Biochemist: Which surface of the target, an ASCH domain-containing protein from Pseudomonadota, does this nanobody cover? Numbering runs sequentially along each chain, without an antibody scheme.

The target is: MQTLGVVPRLFPDIVSGRKTSTIRWREGPIVTGLLRYVCDGNPNLTAVVRVTRVTTMPLREAARYLGREAVWPDTVMLEGMREHYPEISLDDPVEIIEHLTPDQTAELLSDSNA

The starting nanobody is: EVQLVESGGGLVQPGGSLRLSCAASGFTLGDYYNSWVRQAPGKGLEWIGRINTGGSTLYNPSLKSLVTISRDNSKNTLYLQMNSLRAEDTATYYCATFTPGDRPGSDDYWGQGTTVTVSS

Structural biologist: It covers a largely hydrophobic stretch from target A70 to V76, acidic E79 and E83 on the adjoining helix, and a more polar region around D13, R18 and K19. The binder's framework and CDR3 share the hydrophobic stretch, CDR1 and CDR2 meet the acidic pair, and CDR3 reaches the polar region. All structures and outcomes here are predictions, with no affinity measurements behind them.

Biochemist: Each variant is made from the best design so far, the baseline. What does F98R/D108E/Y109F do to the starting nanobody?

Structural biologist: It is predicted to weaken binding. In the baseline, binder F98 rests against target V71, W72 and V76, and binder D108 forms a salt bridge with target R68. Arginine may suit that hydrophobic patch poorly, but the variant cannot be placed reliably, so its contacts are unknown.

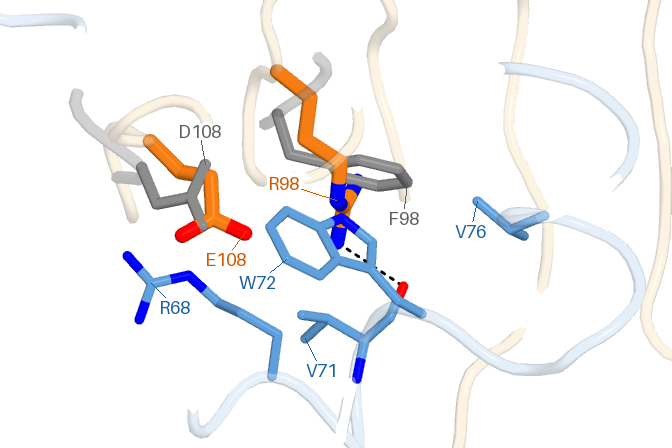
F98R/D108E beside target R68, V71, W72 and V76, with old side chains gray, new ones orange and target residues blue. In every panel, a dashed line is a polar contact in that particular model; the discussion ignores those that don't recur across predictions.

Biochemist: What about Y33G/G101Y/D102G?

Structural biologist: Predicted affinity falls. The replacements remove the binder Y33 side chain, which hydrogen-bonds to target E83, and the binder D102 carboxylate, which pairs with target K19. Those losses could matter, though the new binding geometry is uncertain.

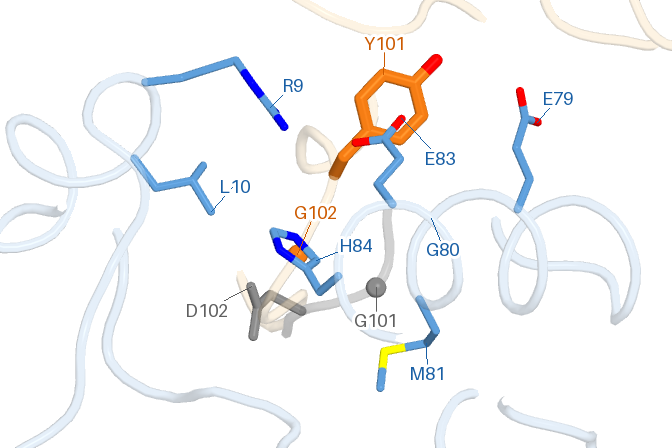
G101Y/D102G, laid onto the baseline pose, near target R9, L10, G80 and H84.

Biochemist: And F98H/P100V/D107P?

Structural biologist: Predicted affinity rises sharply, and this becomes the baseline. Binder H98 still touches target V71 and W72 and adds a hydrogen bond to W72. Binder V100 lies against target W72, V76 and M77, whereas proline met G80. Binder P107 removes a negative charge near target D13 and fits against D13, R18 and K19. Better packing and less repulsion are both plausible, but no single replacement can take the credit.

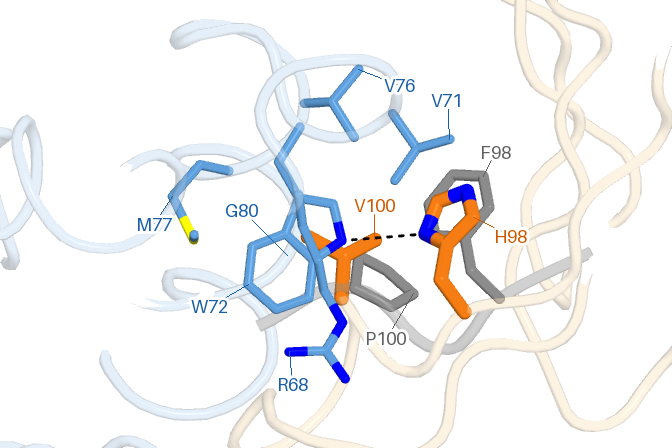
F98H/P100V with target V71, W72, V76, M77 and G80.

Biochemist: How does P104G fare on that baseline?

Structural biologist: It is predicted to be beneficial and is carried forward. Proline packed against target I23, W72 and M81 and made a backbone hydrogen bond with I23. Glycine instead bonds through its backbone to target K19, while binder R103 takes up the backbone pairing with I23. Glycine's flexibility probably lets the loop settle differently, outweighing the lost packing.

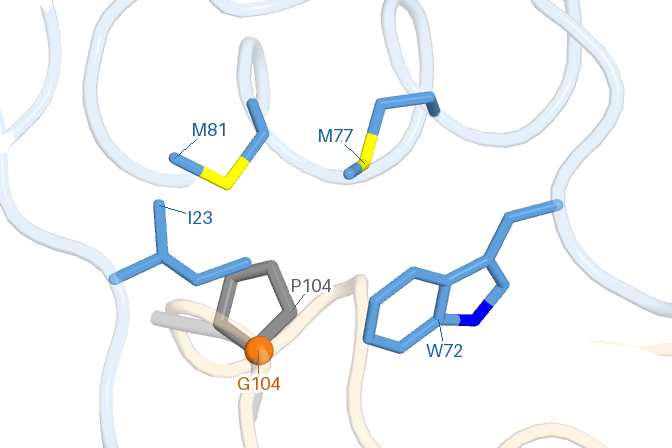
P104G with target I23, W72, M77 and M81.

Biochemist: What happens with Y33W/T53R/R103F?

Structural biologist: It is expected to be a much weaker binder. Binder F103 preserves arginine's packing against target R24, H84 and Y85, but loses its salt bridges to E27 and D40. Binder W33 gives up the hydrogen bond to target E83, while binder R53 gains a salt bridge there. I suspect the lost charge pairs, although the three effects cannot be separated.

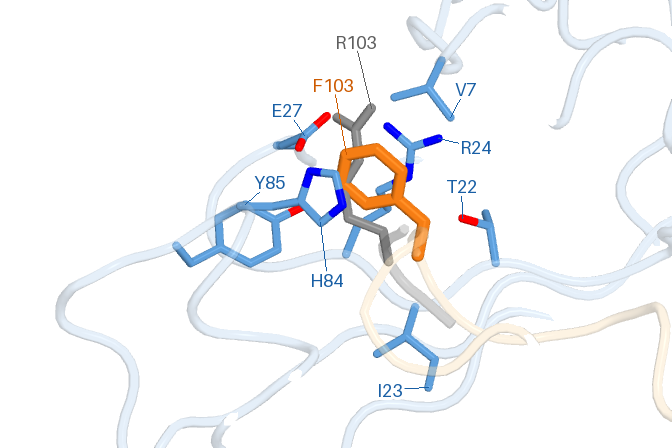
R103F with target R24, E27, H84 and Y85.

Biochemist: And V100Y alone?

Structural biologist: It is predicted to be strongly deleterious. Binder V100 sits among target W72, M77 and G80, where tyrosine is probably too large. No dependable model of the complex emerges to confirm that.

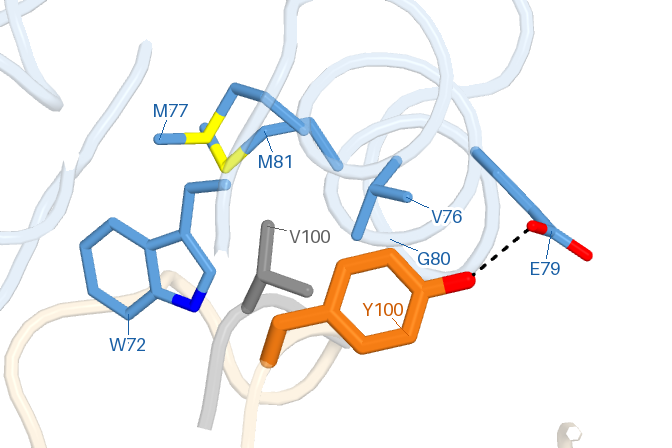
V100Y with target W72, M77, G80 and M81.

Biochemist: What does G101T/G105Q/P107Y do?

Structural biologist: Predicted affinity falls steeply. Binder T101 and Q105 gain packing against target E83 and W72 respectively, where the glycines only grazed the surface. However, binder Y107 lacks proline's contact with target K19, and binder Y33 loses packing against target G80 and E83. Filling the glycine positions may distort the loop.

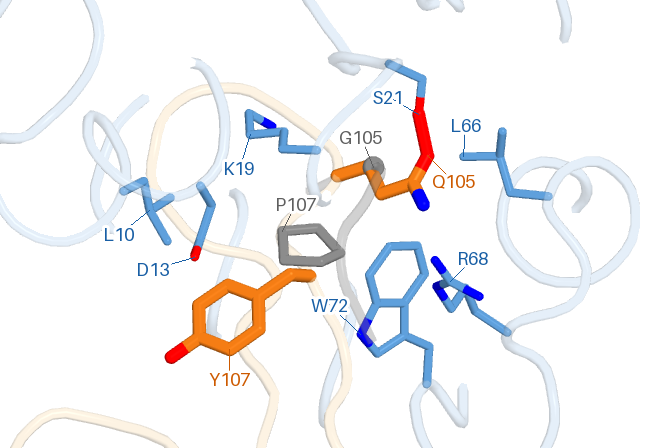
G105Q/P107Y with target D13, K19, S21 and W72.

Biochemist: How about G101S/G105Y/D108Y?

Structural biologist: That is expected to hurt considerably. Binder S101 gains hydrogen bonds to target R9 and H84, but binder Y105 makes little contact despite its size. Binder Y108 lies against target R68 and V71 without aspartate's salt bridge to R68, which may be part of the cost.

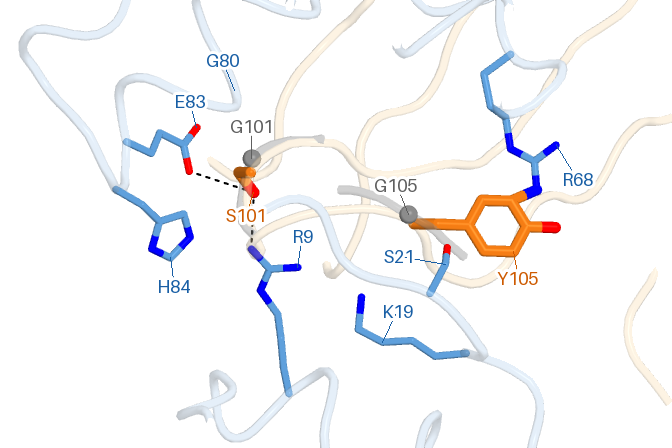
G101S/G105Y with target R9, K19, S21 and H84.

Biochemist: What is the prediction for L58A/H98G/Y109W?

Structural biologist: It is predicted to weaken binding greatly. Binder A58 loses leucine's contact with target T75 and V76, and binder G98 loses histidine's hold on target V71 and W72. Binder W109 meets target R18, as tyrosine did. Stripping side chains from the hydrophobic stretch seems the likeliest cause.

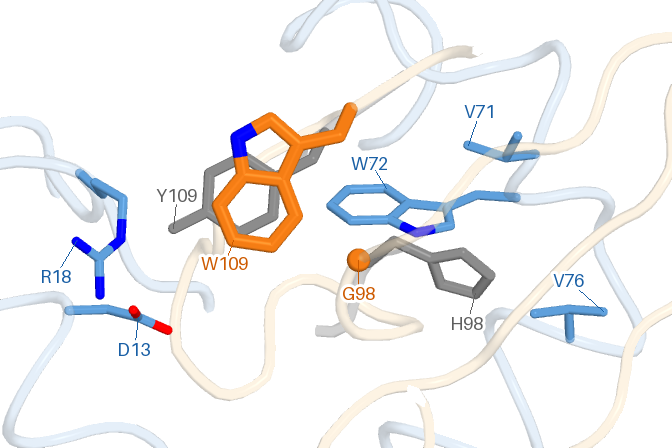
H98G/Y109W with target R18, V71, W72 and V76.

Biochemist: And Y32V/R103K?

Structural biologist: This is expected to be a far weaker binder. In the baseline, binder Y32 touches target L10 and hydrogen-bonds to D13, a bond valine's side chain cannot make. Lysine keeps the charge of binder R103 but lacks its broad guanidinium group, which may be needed to span target E27 and D40. Both ideas are tentative because the variant's placement is unresolved.

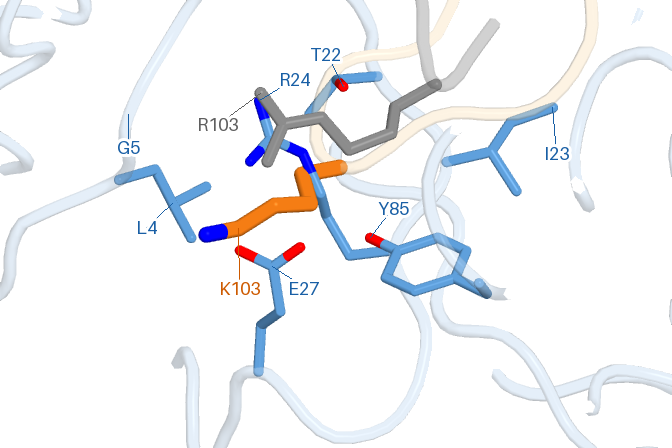
R103K, superimposed on the baseline pose, with target I23, R24, E27 and Y85.

Biochemist: What does G104S do?

Structural biologist: Predicted affinity falls markedly. Binder S104 touches target I23, but glycine's backbone bond to target K19 disappears, and packing shifts as far away as binder Y33 and R50. Since glycine also outperforms proline, the loop may need a backbone shape that glycine adopts most easily.

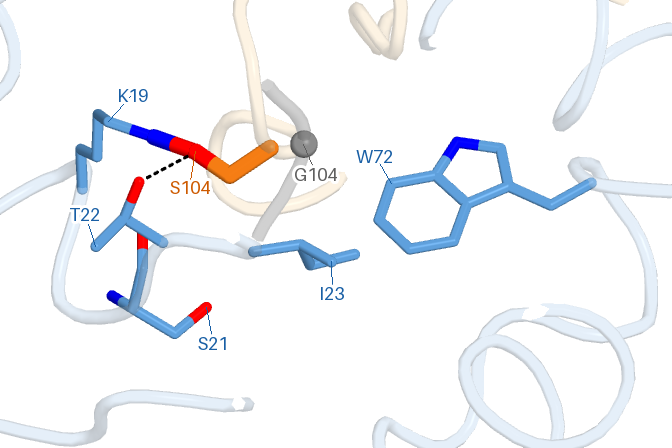
G104S with target K19, S21, T22, I23 and W72.

Biochemist: And R50I, in CDR2?

Structural biologist: It is predicted to be highly deleterious. Both side chains contact target V76, but only arginine forms the salt bridge with target E79. As this is a lone replacement, it points to that charge pair being important.

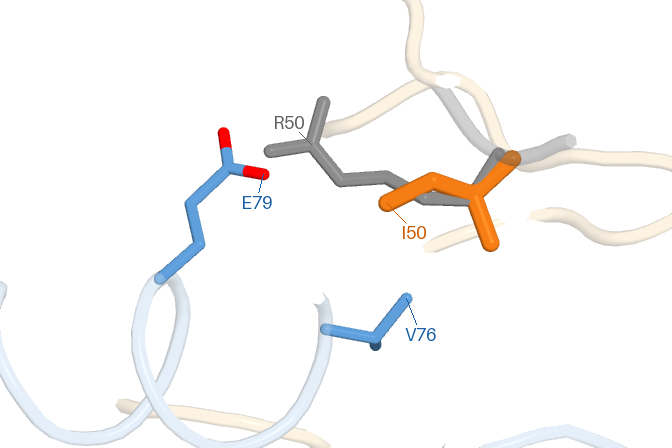
R50I with target V76 and E79.

Biochemist: How does V100Y/G105D compare with the baseline?

Structural biologist: It is expected to hurt substantially. Binder D105 gains a salt bridge with target R68 and a hydrogen bond to S21, but binder Y100 retains only target G80, losing W72 and M77. V100Y is already unfavorable alone, so the aspartate's own effect remains unclear.

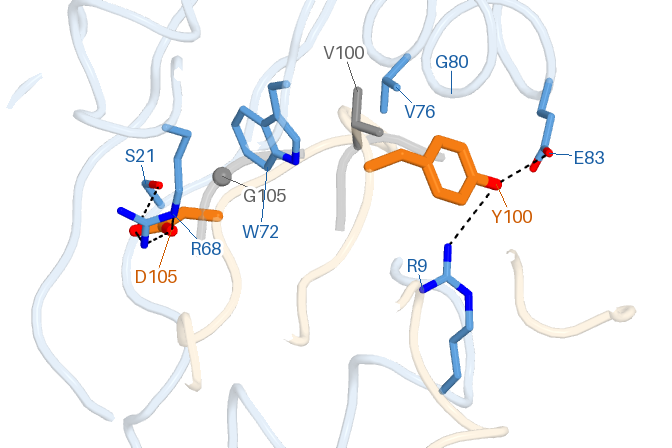
V100Y/G105D with target S21, R68, W72 and G80.

Biochemist: What about T53R/Y109N?

Structural biologist: It is predicted to strengthen binding and becomes the baseline. Binder R53 keeps threonine's contact with target R9 and adds a salt bridge to E83, which may outweigh the like charge of R9. Binder N109 gives up tyrosine's contact with target R18, while binder Y33 and N52 gain contacts with target E79. T53R also appears in the unfavorable Y33W/T53R/R103F variant and is never isolated, so the gain belongs to the pair.

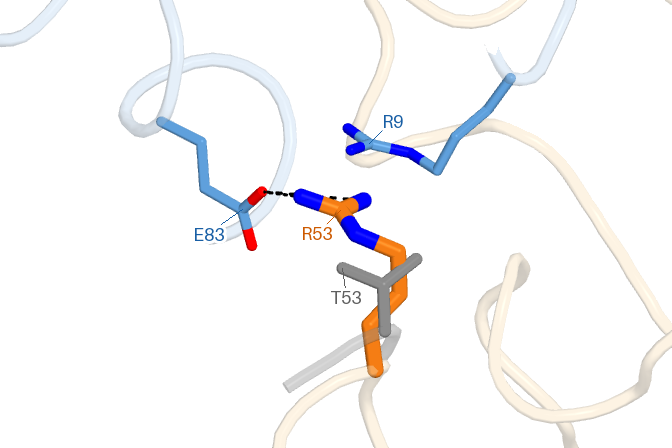
T53R with target R9 and E83.

Biochemist: What does G104S do in this background?

Structural biologist: It is again predicted to be strongly deleterious. The backbone bond to target K19 is lost, and serine only skims the surface. Binder S106 also loses its backbone pairing with target S21, supporting the idea that this loop shape depends on glycine.

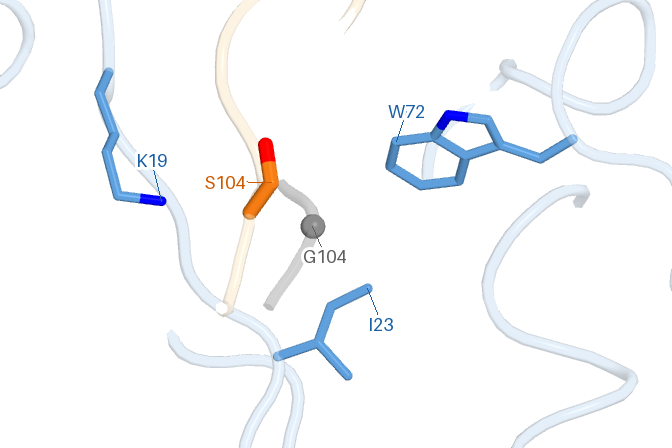
G104S with target K19, I23 and W72.

Biochemist: And G105R/D108E?

Structural biologist: Predicted affinity falls a long way. Binder R105 adds backbone bonds to target T20 and S21, and binder E108 keeps the salt bridge with target R68, so the local contacts do not explain it. Elsewhere, binder Y32 and Y33 lose packing against target L10 and E83 respectively, suggesting a wider shift.

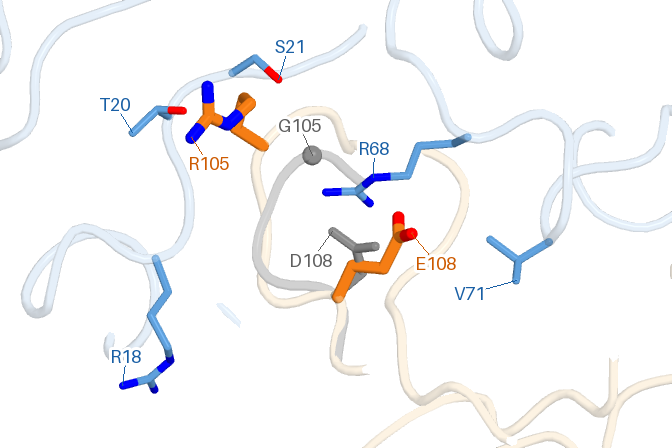
G105R/D108E, with the old binder laid onto the new pose, near target T20, S21 and R68.

Biochemist: How does R103F/G104A/S106G fare?

Structural biologist: It is expected to be a much weaker binder. Binder F103 finds target V7 and L10 but forfeits the salt bridges with E27 and D40. Binder A104 keeps the bond to target K19 and adds packing, while binder G106 loses serine's hydrogen bonds along target R18 to S21. The new hydrophobic contacts apparently cannot replace those polar ones.

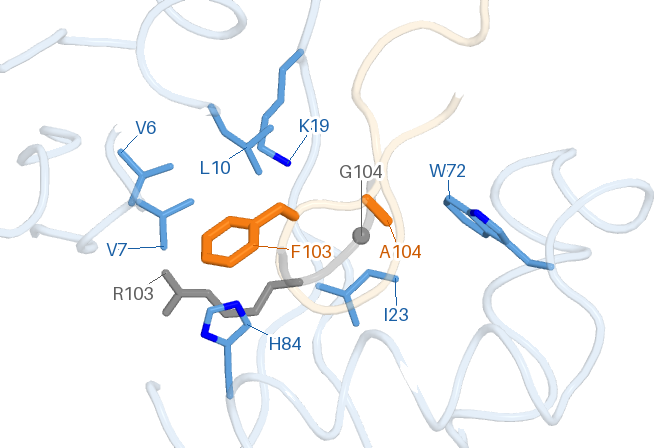
R103F/G104A with target V7, L10, K19, I23, W72 and H84.

Biochemist: And S106G/P107L?

Structural biologist: It is predicted to weaken binding. Binder L107 touches target D13, R18 and K19, just as proline does. Binder G106 keeps a backbone bond to target S21 but has no hydroxyl to engage the backbone of R18, T20 and S21, which is the more evident explanation.

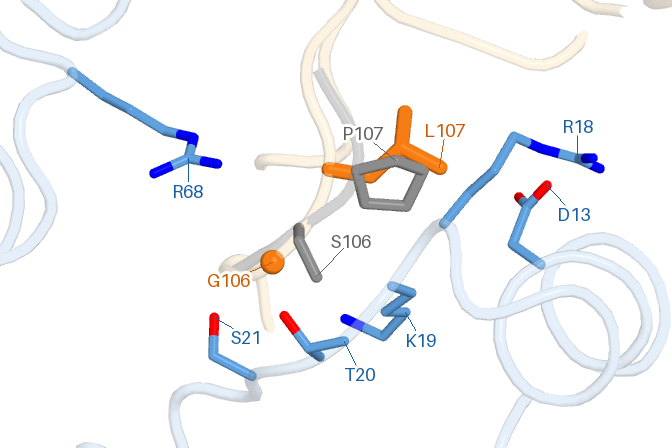
S106G/P107L with target D13, R18, K19, T20 and S21.

Biochemist: Which design is best overall?

Structural biologist: The one carrying T53R/F98H/P100V/P104G/D107P/Y109N. It is expected to be a far stronger binder than the starting nanobody, and its interface is modelled with confidence.

Its sequence is: EVQLVESGGGLVQPGGSLRLSCAASGFTLGDYYNSWVRQAPGKGLEWIGRINRGGSTLYNPSLKSLVTISRDNSKNTLYLQMNSLRAEDTATYYCATHTVGDRGGSPDNWGQGTTVTVSS

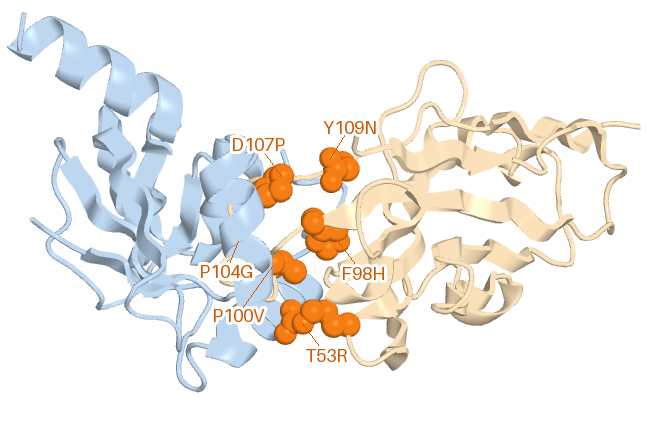
The whole final complex, with the target pale blue, the binder pale orange and side chains that differ from the start as orange spheres.

Biochemist: So what does this target want from a binder?

Structural biologist: The predictions favor modestly sized side chains against the hydrophobic stretch. Binder H98 packs against and hydrogen-bonds to target W72, binder V100 fits beside it, and framework W47 and W110 cover target A70 and V71.

Around that patch, they favor complementary charges: binder R50 with target E79, binder R103 with target E27 and D40, binder R53 with target E83, and binder D108 with target R68. Of these, only R50 is examined alone. Binder Y32 and Y33 supply rings with hydrogen-bonding hydroxyls near target D13 and E83.

Along target R18 to I23, they favor a closely fitting CDR3, with glycine at binder position 104, serine at 106 to bond with the target backbone, and uncharged proline at 107 near target D13. They argue against a bulky ring at 100, a side chain at 104, and removing the salt bridges. Every variant that fills binder G101 or G105 also fares worse, though always alongside other replacements, so those glycines are safer kept even where a side chain would add contacts.